# Reading an Antibody Interface, One Mutant at a Time

The target is a DUF424 family protein from Thermofilum sp.

Target sequence: MPVARSMQREGAMCYVKVHKVGNDTVVALCDAELLGQEILIGDRLKIRISREFYSGELIPLSSLWEYVEKATVINAFGNAVVEELARRIAAVRHAAVNLGGVLHVQLLLR

Starting antibody Fv, each chain numbered sequentially: VH: QVQLVQSGAEVVKPGASVKVSCKASGYFIGIATTHWVRQAPGQGLEWIGSIYPIFELINYAQKFQGRATLTVDTSISTAYMELSRLRSDDTAVYYCTRGLGFQSFGFQVWGKGTTVTVSS VL: DIVMTQTPLSLSVTPGQPASISCKSSQSLLNSNGYTYLSWYLQKPGQSPQSLIYKVSNRFSGVPDRFSGSGSGTDFTLKISRVEAEDVGVYYCGQDSLLQLTFGSGTKVEIK

The two are predicted to dock like this:
């Protein structure tokens, strides 16, 4: 019981992938359970959370800040990663969109 | 800094296909939305479709569904628009343009256009 | 599809005078996140379109401050406070709601 409860709380994970293009450092973040999944928007539109774009290193959610610190662009997909970003970056709450019950945000940081 | 360089003019016969390229520089094409818009002589702007690589989504105007095919090759930073079963009323200048995000900011950068002439 | 209706279809302006272009949508462009994805474009003679305004009132980098956008819901306006010779061309409004992009028919602006 104590071990399982502790691991569930500390087991929140996300994917991070860094894309460097010219002077940009794009940090792609995705809730661990969303990678490659389809999301239905409304009753007709399906999107897929791209493995090519988001599939990188699996990290604890709290560790995403080490990557964000160096980013010029953030692209995040998932309620956990977006809500974690919103704790320190106020603009996230205004820029995020809800896609079929899942939050997504892209921000230009500098 | 950001540029979209399109392929050269095409003259094609009715019933054929055309594939227009759009090479992006200065950004990772994988984070950008690429939109395709055409303009027939003396006419306004007409949206063909959009490709959203981060969502593996391609969305077409209904008029072009089944005739247009949009692709992106991130290894060479190039987007493509192919239009099949061409008719004379497909004669137009075809533009690629870049947006960021899903529904934000409009079109940030436009290509110079590719003239496609459909002539029998 | 959301229909975009522009008025007037053409406009002849004395240099230095203001100009105003209306764009009306067949339904509200207000998104659930509070933003309105309405943009304005200019196509100068012989050129590709260029973007002027996004999200109703935000100027793209390099666009002079004599261009301003306003409006909400279904009614939008582009204003040019003092028309200059370089402002001639065809102006389009466009919307990006529900992933189905549509444009107005255009407003040709000329100097007389």
């Amino acid at each position: 019981m104590p071990v399982a409860r502790s691991m569930q709380r500390e087991g929140a994970m996300c994917y991070v992938k860094v894309h460097k293009v010219g002077n940009d450092t794009v940090v792609a973040l995705c809730d661990a359970e969303l990678l490659g999944q389809e999301i239905l928007i409304g009753d007709r539109l399906k999107i897929r959370i791209s493995r090519e774009f988001y599939s990188g290193e699996l990290i604890p959610l709290s560790s995403l800040w080490e990557y964000v610190e160096k980013a010029t662009v953030i692209n995040a997909f998932g309620n956990a990663v977006v809500e974690e970003l919103a704790r320190r970056i106020a603009a996230v709450r205004h820029a995020a969109v809800n896609l079929g019950g899942v939050l997504h945000v892209q921000l230009l940081l500098r | 800094q950001v540029q979209l360089v399109q392929s050269g003019a095409e003259v094609v016969k009715p019933g054929a296909s055309v594939k227009v390229s759009c090479k992006a520089s200065g950004y990772f094409i994988g984070i950008a939305t690429t939109h395709w818009v055409r303009q027939a002589p003396g006419q306004g702007l007409e949206w063909i479709g959009s490709i959203y690589p981060i969502f593996e989504l391609i969305n077409y105007a209904q008029k072009f569904q089944g005739r247009a095919t949009l692709t992106v090759d991130t290894s060479i930073s190039t987007a493509y628009m192919e239009l099949s079963r061409l008719r004379s009323d497909d004669t137009a200048v075809y533009y690629c343009t870049r947006g960021l995000g899903f529904q934000s900011f409009g079109f940030q950068v436009w290509g110079k256009g590719t003239t496609v002439t459909v002539s029998s | 599809d959301i229909v975009m209706t522009q008025t007037p279809l053409s406009l002849s302006v004395t240099p230095g005078q203001p100009a105003s272009i209306s764009c009306k949508s067949s339904q509200s462009l207000l998104n659930s996140n509070g933003y309105t994805y309405l943009s304005w474009y200019l196509q100068k003679p012989g050129q590709s379109p260029q973007s002027l305004i996004y999200k109703v009132s935000n100027r793209f980098s390099g666009v002079p401050d004599r261009f301003s956008g306003s409006g909400s819901g279904t009614d939008f306006t582009l204003k040019i406070s003092r028309v200059e010779a370089e402002d001639v061309g065809v102006y389009y409004c466009g919307q990006d709601s529900l992933l189905q992009l549509t444009f107005g028919s255009g407003t040709k602006v000329e100097i007389k």

Both the structures and the effects discussed here are computed, scored at the modelled binding interface, and none has been measured.

## 1. Light Phe60, Asp96 and Leu99

If we introduce tyrosine in place of light Phe60, asparagine in place of light Asp96 and glycine in place of light Leu99, should we expect the binder to improve? Yes, a plain improvement is predicted, and all three edits pass into the parent, the design on which the next mutant is built. Phe60 (CDR-L2) and Asp96 (CDR-L3) have no steady target contact before or after. Leu99, also in CDR-L3, rests on the target's Leu45, and glycine all but gives that up. Meanwhile heavy Phe102 gains contact with Leu45. Perhaps the smaller residue leaves room for the phenylalanine, but three edits came together and none can claim the gain.

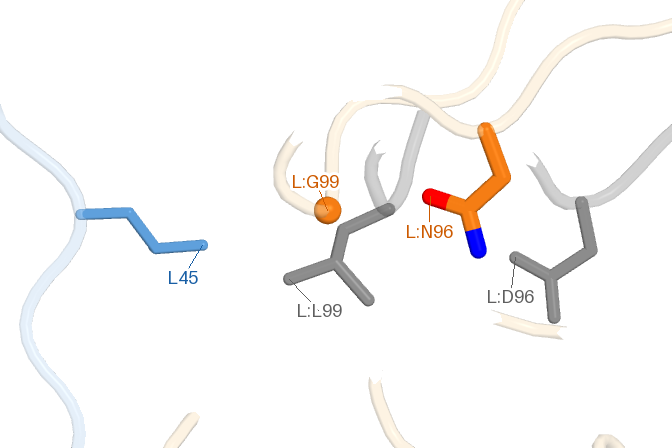
Light Leu99 to glycine and light Asp96 to asparagine, with the target's Leu45; old side chains are gray, new ones orange and target residues blue. Here and below, any dashes link polar atoms that lie close in one sampled model; the text counts only contacts that most of the models share.

## 2. Heavy Ile31, Ile54, Phe55 and Glu56

Would phenylalanine in place of heavy Ile31, valine in place of Ile54, glutamine in place of Phe55 and leucine in place of Glu56 help or hurt the interaction with the target? Hurt, and badly, according to the prediction; the parent stays. In the parent, Ile31 (CDR-H1) and Ile54 (CDR-H2) both lie against the target's Phe53. Phe55 fills a greasy patch of Ile47, Phe77, Leu99 and His104, and Glu56 forms a salt bridge with Arg48. The mutant's model settles on no reliable docking, so its new contacts cannot be read. Losing an aromatic side chain and a negative charge together is a likely part of the trouble, though the edits are not separated.

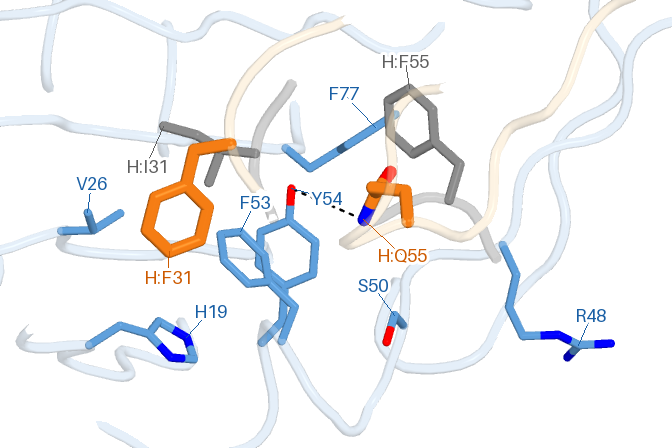
Heavy Phe55 to glutamine and heavy Ile31 to phenylalanine, near the target's His19, Val26, Arg48, Ser50, Phe53, Tyr54 and Phe77.

## 3. Heavy Ile31, Leu57, Phe102 and Phe105

Here is another mutant from the panel: do arginine in place of heavy Ile31, tyrosine in place of Leu57, tyrosine in place of Phe102 and asparagine in place of Phe105 make the binder stick better? No, binding is predicted to be far worse, and the parent is kept. Ile31 touches the target's Phe53 and Gln106, Leu57 (CDR-H2) covers Leu45, and Phe102 (CDR-H3) sits among Ile41, Leu45, Ile47 and Leu99. Phe105 has no steady contact. Again no trustworthy pose emerges. Three greasy contact residues become more polar, which probably suits this surface poorly, but we cannot say which edit matters most.

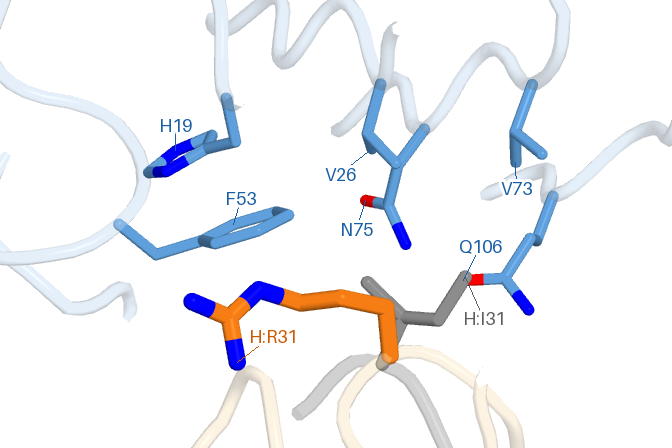
Heavy Ile31 to arginine, with the target's His19, Val26, Phe53, Val73, Asn75 and Gln106.

## 4. Light Leu98

If we introduce lysine in place of light Leu98, should we expect the binder to improve? No, a decline is predicted, and the parent stands. This edit is alone, so the result belongs to it. Leu98, in CDR-L3, packs against the target's Ile41. Lysine loses that contact, makes only slight contact with Arg44, and the whole pose shifts. A likely reason is that a charged side chain is a poor partner for isoleucine, and here it also ends up near another positive charge.

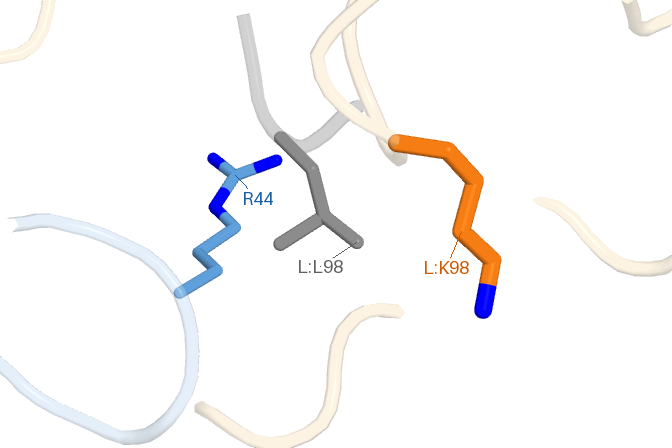
Light Leu98 to lysine, the old binder laid onto the new pose, with the target's Arg44.

## 5. Heavy Tyr27, Ile31 and Phe55, with light Gly99

Would histidine in place of heavy Tyr27, serine in place of heavy Ile31, leucine in place of heavy Phe55 and methionine in place of light Gly99 help or hurt? Hurt, by a wide predicted margin; the parent remains. Tyr27 (CDR-H1) only grazes the target's Asp24, and histidine does little more. Ser31 gains hydrogen bonds to Gln106 but loses Phe53. Leu55 keeps Ile47, Phe77 and the backbone bond with Arg48, yet drops Leu99 and His104. Met99 regains Leu45, while heavy Phe102 loses both Leu45 and Ile47. The pose shifts too. Smaller side chains at 31 and 55 may cover less greasy surface, but the blame stays shared.

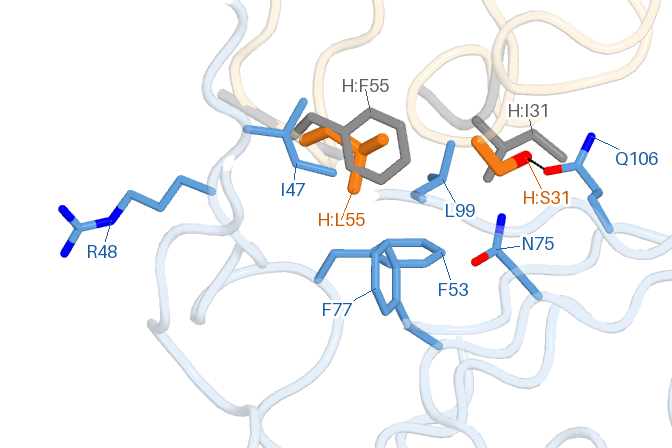
Heavy Phe55 to leucine and heavy Ile31 to serine, with the target's Ile47, Arg48, Phe53, Asn75, Phe77, Leu99 and Gln106.

## 6. Heavy Ile54, Phe55 and Glu56, with light Leu98

Does the mutant with leucine in place of heavy Ile54, alanine in place of heavy Phe55, tyrosine in place of heavy Glu56 and tyrosine in place of light Leu98 hold the target better? No, it is predicted to do far worse, so the parent is unchanged. The parent has Ile54 against the target's Phe53, Phe55 in its greasy patch, Glu56 paired with Arg48, and light Leu98 on Ile41. With these edits the model gives no dependable docking. Alanine is far smaller than phenylalanine and tyrosine cannot replace glutamate's charge, so both are plausible culprits, neither of them isolated.

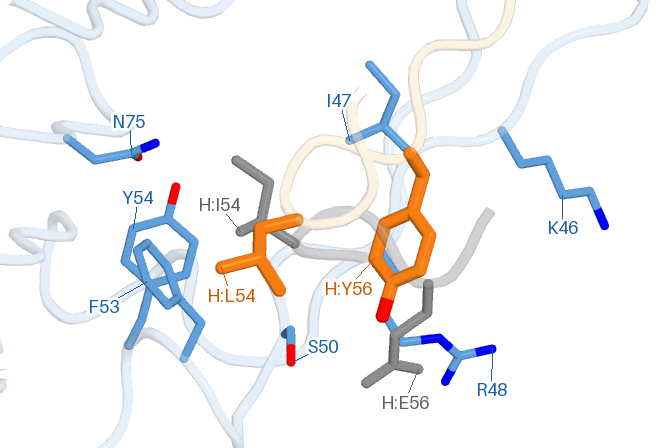
Heavy Ile54 to leucine and heavy Glu56 to tyrosine, near the target's Lys46, Ile47, Arg48, Ser50, Phe53, Tyr54 and Asn75.

## 7. Heavy Phe28

If serine takes the place of heavy Phe28, should we expect a better binder? No, the prediction is a decline, and the parent holds. Phe28, in CDR-H1, reaches the target's His19, Val21, Val26 and Phe53; serine keeps only Val21. Nearby, Ile31 trades its packing on Gln106 for a backbone hydrogen bond to it, and Ile54 loses its backbone bond with Ser50. The simplest inference is size and polarity: serine is too small and too polar to cover what the phenylalanine covers.

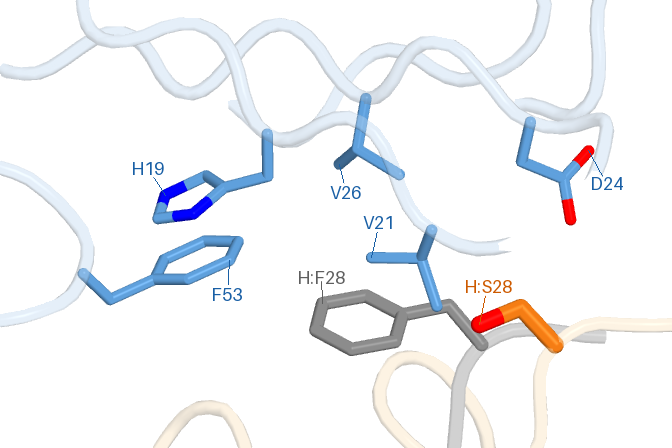
Heavy Phe28 to serine, with the target's His19, Val21, Asp24, Val26 and Phe53.

## 8. Heavy Phe55

Would isoleucine in place of heavy Phe55 help or hurt the interaction? Hurt, the prediction says, and the parent is retained. Isoleucine is still greasy and still touches the target's Ile47 and Phe77. It loses Leu99, His104 and the backbone bond with Arg48, and the pose shifts. Heavy Tyr52 picks up a hydrogen bond to His104, without rescuing the mutant. Since this edit stands alone, it suggests that greasiness is not enough at 55 and that the larger, flat aromatic ring matters.

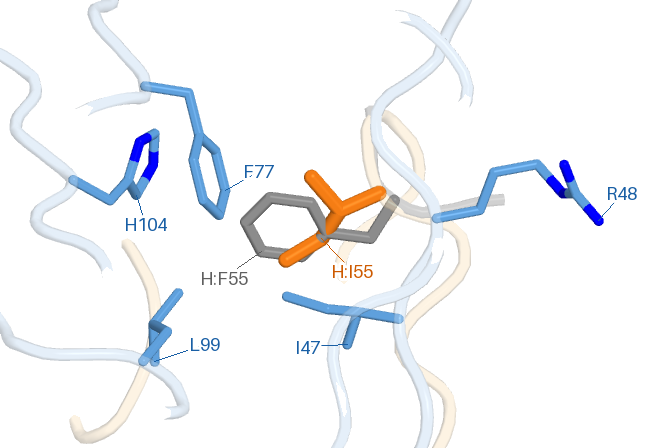
Heavy Phe55 to isoleucine, with the target's Ile47, Arg48, Phe77, Leu99 and His104.

## 9. Heavy Tyr27

Does threonine in place of heavy Tyr27 make the binder stick better? No, binding is predicted to stay roughly where it was, and the parent is not replaced. Tyr27 lies at the edge of CDR-H1 and just brushes the target's Asp24. Threonine does the same. A side chain that contributes so little contact probably has little to lose.

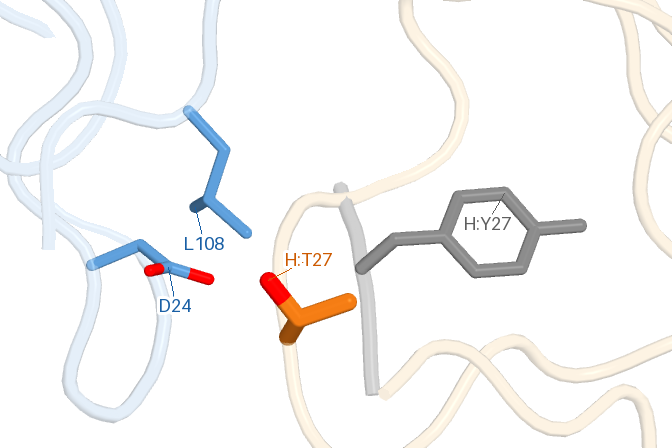
Heavy Tyr27 to threonine, with the target's Asp24 and Leu108.

## 10. Light Leu101

If we introduce threonine in place of light Leu101, should we expect the binder to improve? Yes, and by a large predicted margin; the threonine joins the parent. Yet Leu101, in CDR-L3, has no steady contact with the target, and neither does Thr101. The contacts do not explain this gain. An effect within the antibody itself is possible, but nothing here shows one.

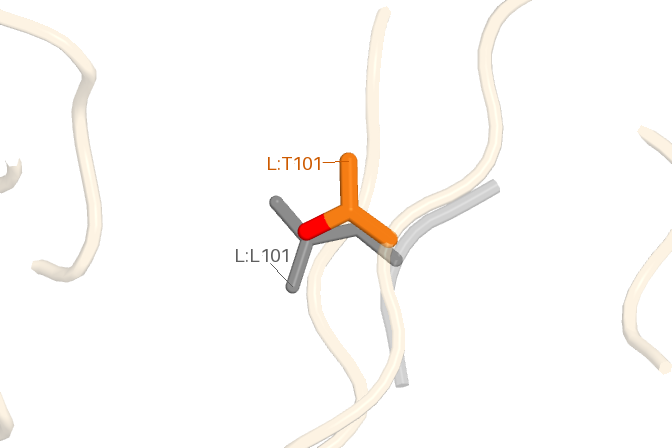
Light Leu101 to threonine; no target residue is close enough to be drawn.

## 11. Heavy Phe55, revisited

Would aspartate in place of heavy Phe55 help or hurt? Hurt, severely, by prediction, and the parent stays. The phenylalanine sits on the target's Ile47, Phe77 and His104 and shares a backbone bond with Arg48. With aspartate, the model finds no reliable docking at all. A small, negatively charged side chain is likely a bad match for a greasy patch, even with Arg48 close by.

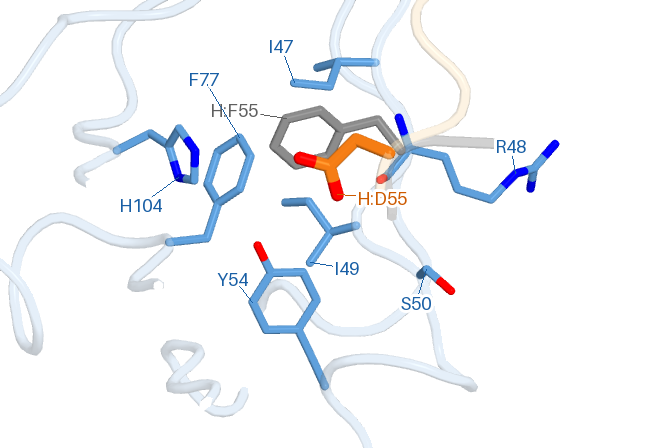
Heavy Phe55 to aspartate, near the target's Ile47, Arg48, Ile49, Ser50, Tyr54, Phe77 and His104.

## 12. Heavy Thr33

What about serine in place of heavy Thr33: does the binder hold on better? No, binding is predicted to be worse, and the parent keeps its threonine. Neither residue, in CDR-H1, steadily touches the target. The changes appear elsewhere: heavy Phe102 loses the target's Leu45, and light Tyr35 loses a hydrogen bond to the backbone of Ala96. Those losses fit the decline, though how so small an edit causes them is unclear.

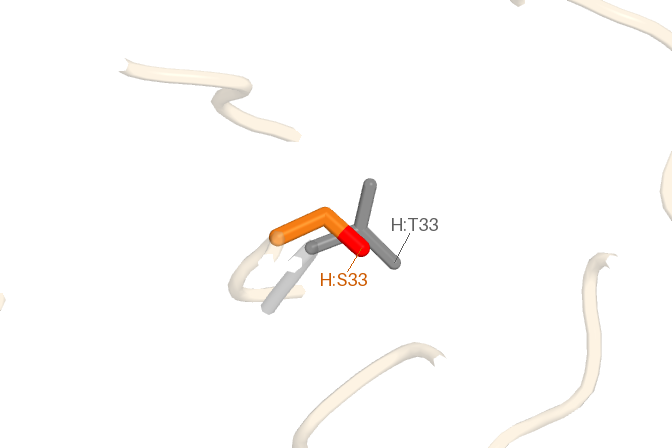
Heavy Thr33 to serine; no target residue is close enough to be drawn.

## 13. Heavy Pro53, with light Ser97 and Gln100

If leucine replaces heavy Pro53, leucine replaces light Ser97 and serine replaces light Gln100, should we expect improvement? No, a steep decline is predicted, and the parent remains. Residue 53, in CDR-H2, makes faint contact with the target's Ser50 either way, and the two CDR-L3 positions make none. Elsewhere, Ile31 loses Gln106, Phe102 loses Ile47 and heavy Gln103 loses Val97, while Ile54 gains Tyr54 and Phe55 gains Leu99. The direct contacts do not account for so large a drop, nor do they single out an edit.

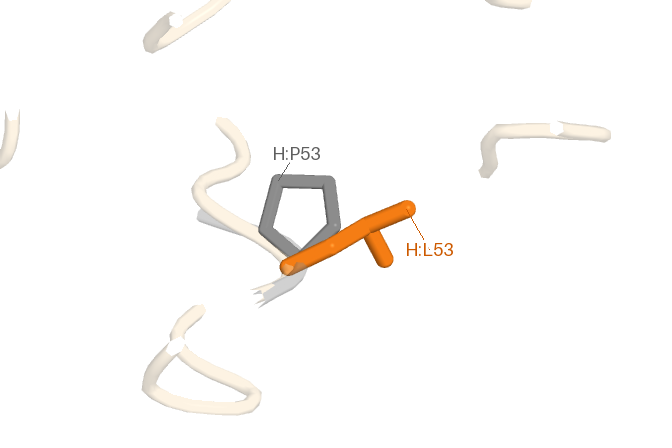
Heavy Pro53 to leucine; no target residue is close enough to be drawn.

## 14. Heavy Ile31, Phe55 and Glu56

Would methionine in place of heavy Ile31, leucine in place of Phe55 and threonine in place of Glu56 help or hurt? Hurt, and heavily, in the prediction; the parent is kept. On contacts alone we might guess otherwise. Met31 touches the target's Val26, Phe53, Val73 and Gln106, and Leu55 keeps its patch and adds Tyr54. But uncharged Thr56 replaces the salt bridge to Arg48 with a hydrogen bond to that residue's backbone. The pose also shifts, costing Phe28 its hold on His19 and Phe102 its hold on Ile47. The lost charge pair may matter, but more contacts clearly need not mean a better prediction.

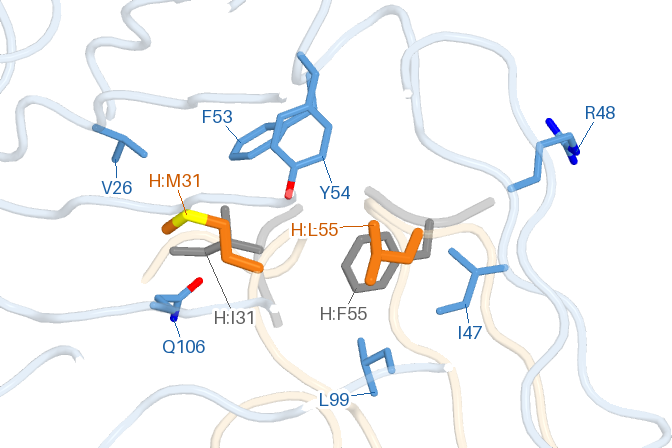
Heavy Phe55 to leucine and heavy Ile31 to methionine, with the target's Val26, Ile47, Arg48, Phe53, Tyr54, Leu99 and Gln106.

## 15. Heavy Gly30, Thr33, Ser104 and Gln108

Does the mutant with alanine in place of heavy Gly30, serine in place of Thr33, arginine in place of Ser104 and aspartate in place of Gln108 bind better? Yes, a plain improvement is predicted, and all four edits enter the parent. None of these positions, two in CDR-H1 and two in CDR-H3, steadily touches the target. Phe102 even loses Ile47, and light Tyr35 loses its bond to the backbone of Ala96. The contacts leave the gain unexplained. Serine at 33 looked harmful alone, so its companions may outweigh it, but which of them does so is unknown.

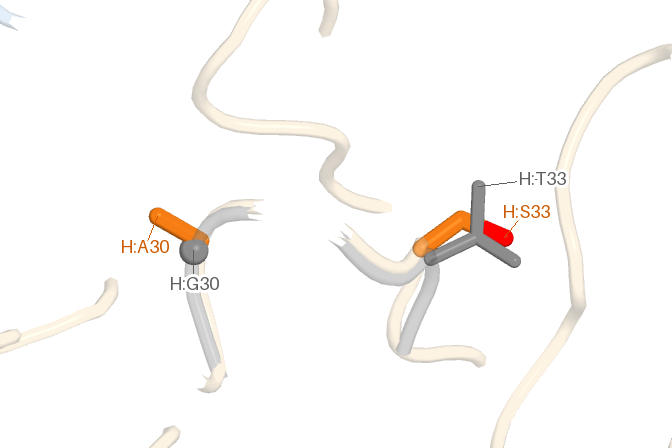
Heavy Gly30 to alanine and heavy Thr33 to serine; no target residue is close enough to be drawn.

## 16. Light Asn31

If we introduce aspartate in place of light Asn31, should we expect the binder to improve? No, no meaningful change is predicted, and the parent stands. This CDR-L1 position has no steady target contact with either residue. Around it, heavy Ile31 gains the target's Val73 and Phe55 gains Leu99, while Phe102 loses Ile41 and Leu45. These gains and losses may roughly cancel.

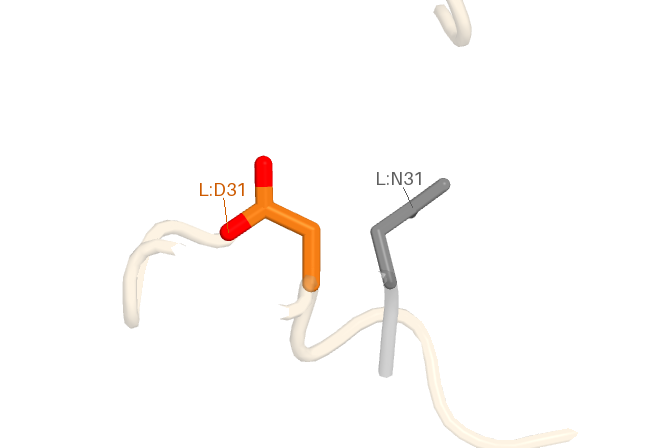
Light Asn31 to aspartate; no target residue is close enough to be drawn.

## What this target wants from a binder

The best design is therefore the parent from question 15, predicted to be far better than the start: VH: QVQLVQSGAEVVKPGASVKVSCKASGYFIAIASTHWVRQAPGQGLEWIGSIYPIFELINYAQKFQGRATLTVDTSISTAYMELSRLRSDDTAVYYCTRGLGFQRFGFDVWGKGTTVTVSS VL: DIVMTQTPLSLSVTPGQPASISCKSSQSLLNSNGYTYLSWYLQKPGQSPQSLIYKVSNRYSGVPDRFSGSGSGTDFTLKISRVEAEDVGVYYCGQNSLGQTTFGSGTKVEIK

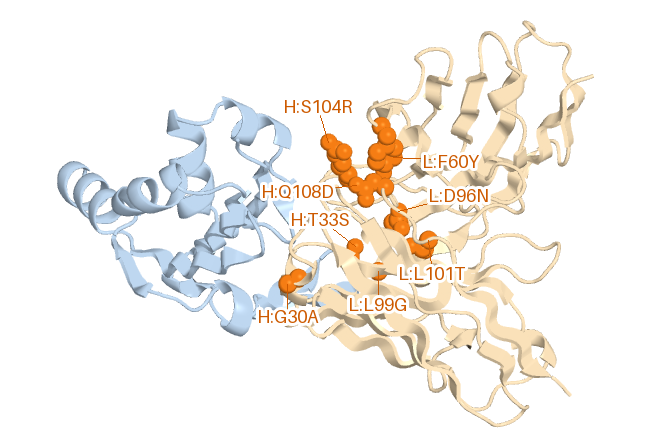
The whole final complex, target pale blue and binder pale orange, with side chains that differ from the start as orange spheres.

The predictions favor a greasy heavy-chain surface with one well-placed charge. Position 55 is the clearest case: phenylalanine outperforms isoleucine and aspartate when each is tried alone, and every group that replaces it also falls. Position 28 favors a large aromatic over serine. At 31, 54, 57 and 102, keeping the isoleucines, leucine and phenylalanine is the cautious choice, since replacements there fail only in groups. The same doubt covers Glu56, whose negative charge suits the target's Arg48.

On the light chain, lysine at 98 is best avoided, while glycine at 99 is acceptable within a favorable group. Heavy 27 tolerates change. Finally, positions away from the target deserve attention: threonine at light 101 brings a large predicted gain that no contact explains.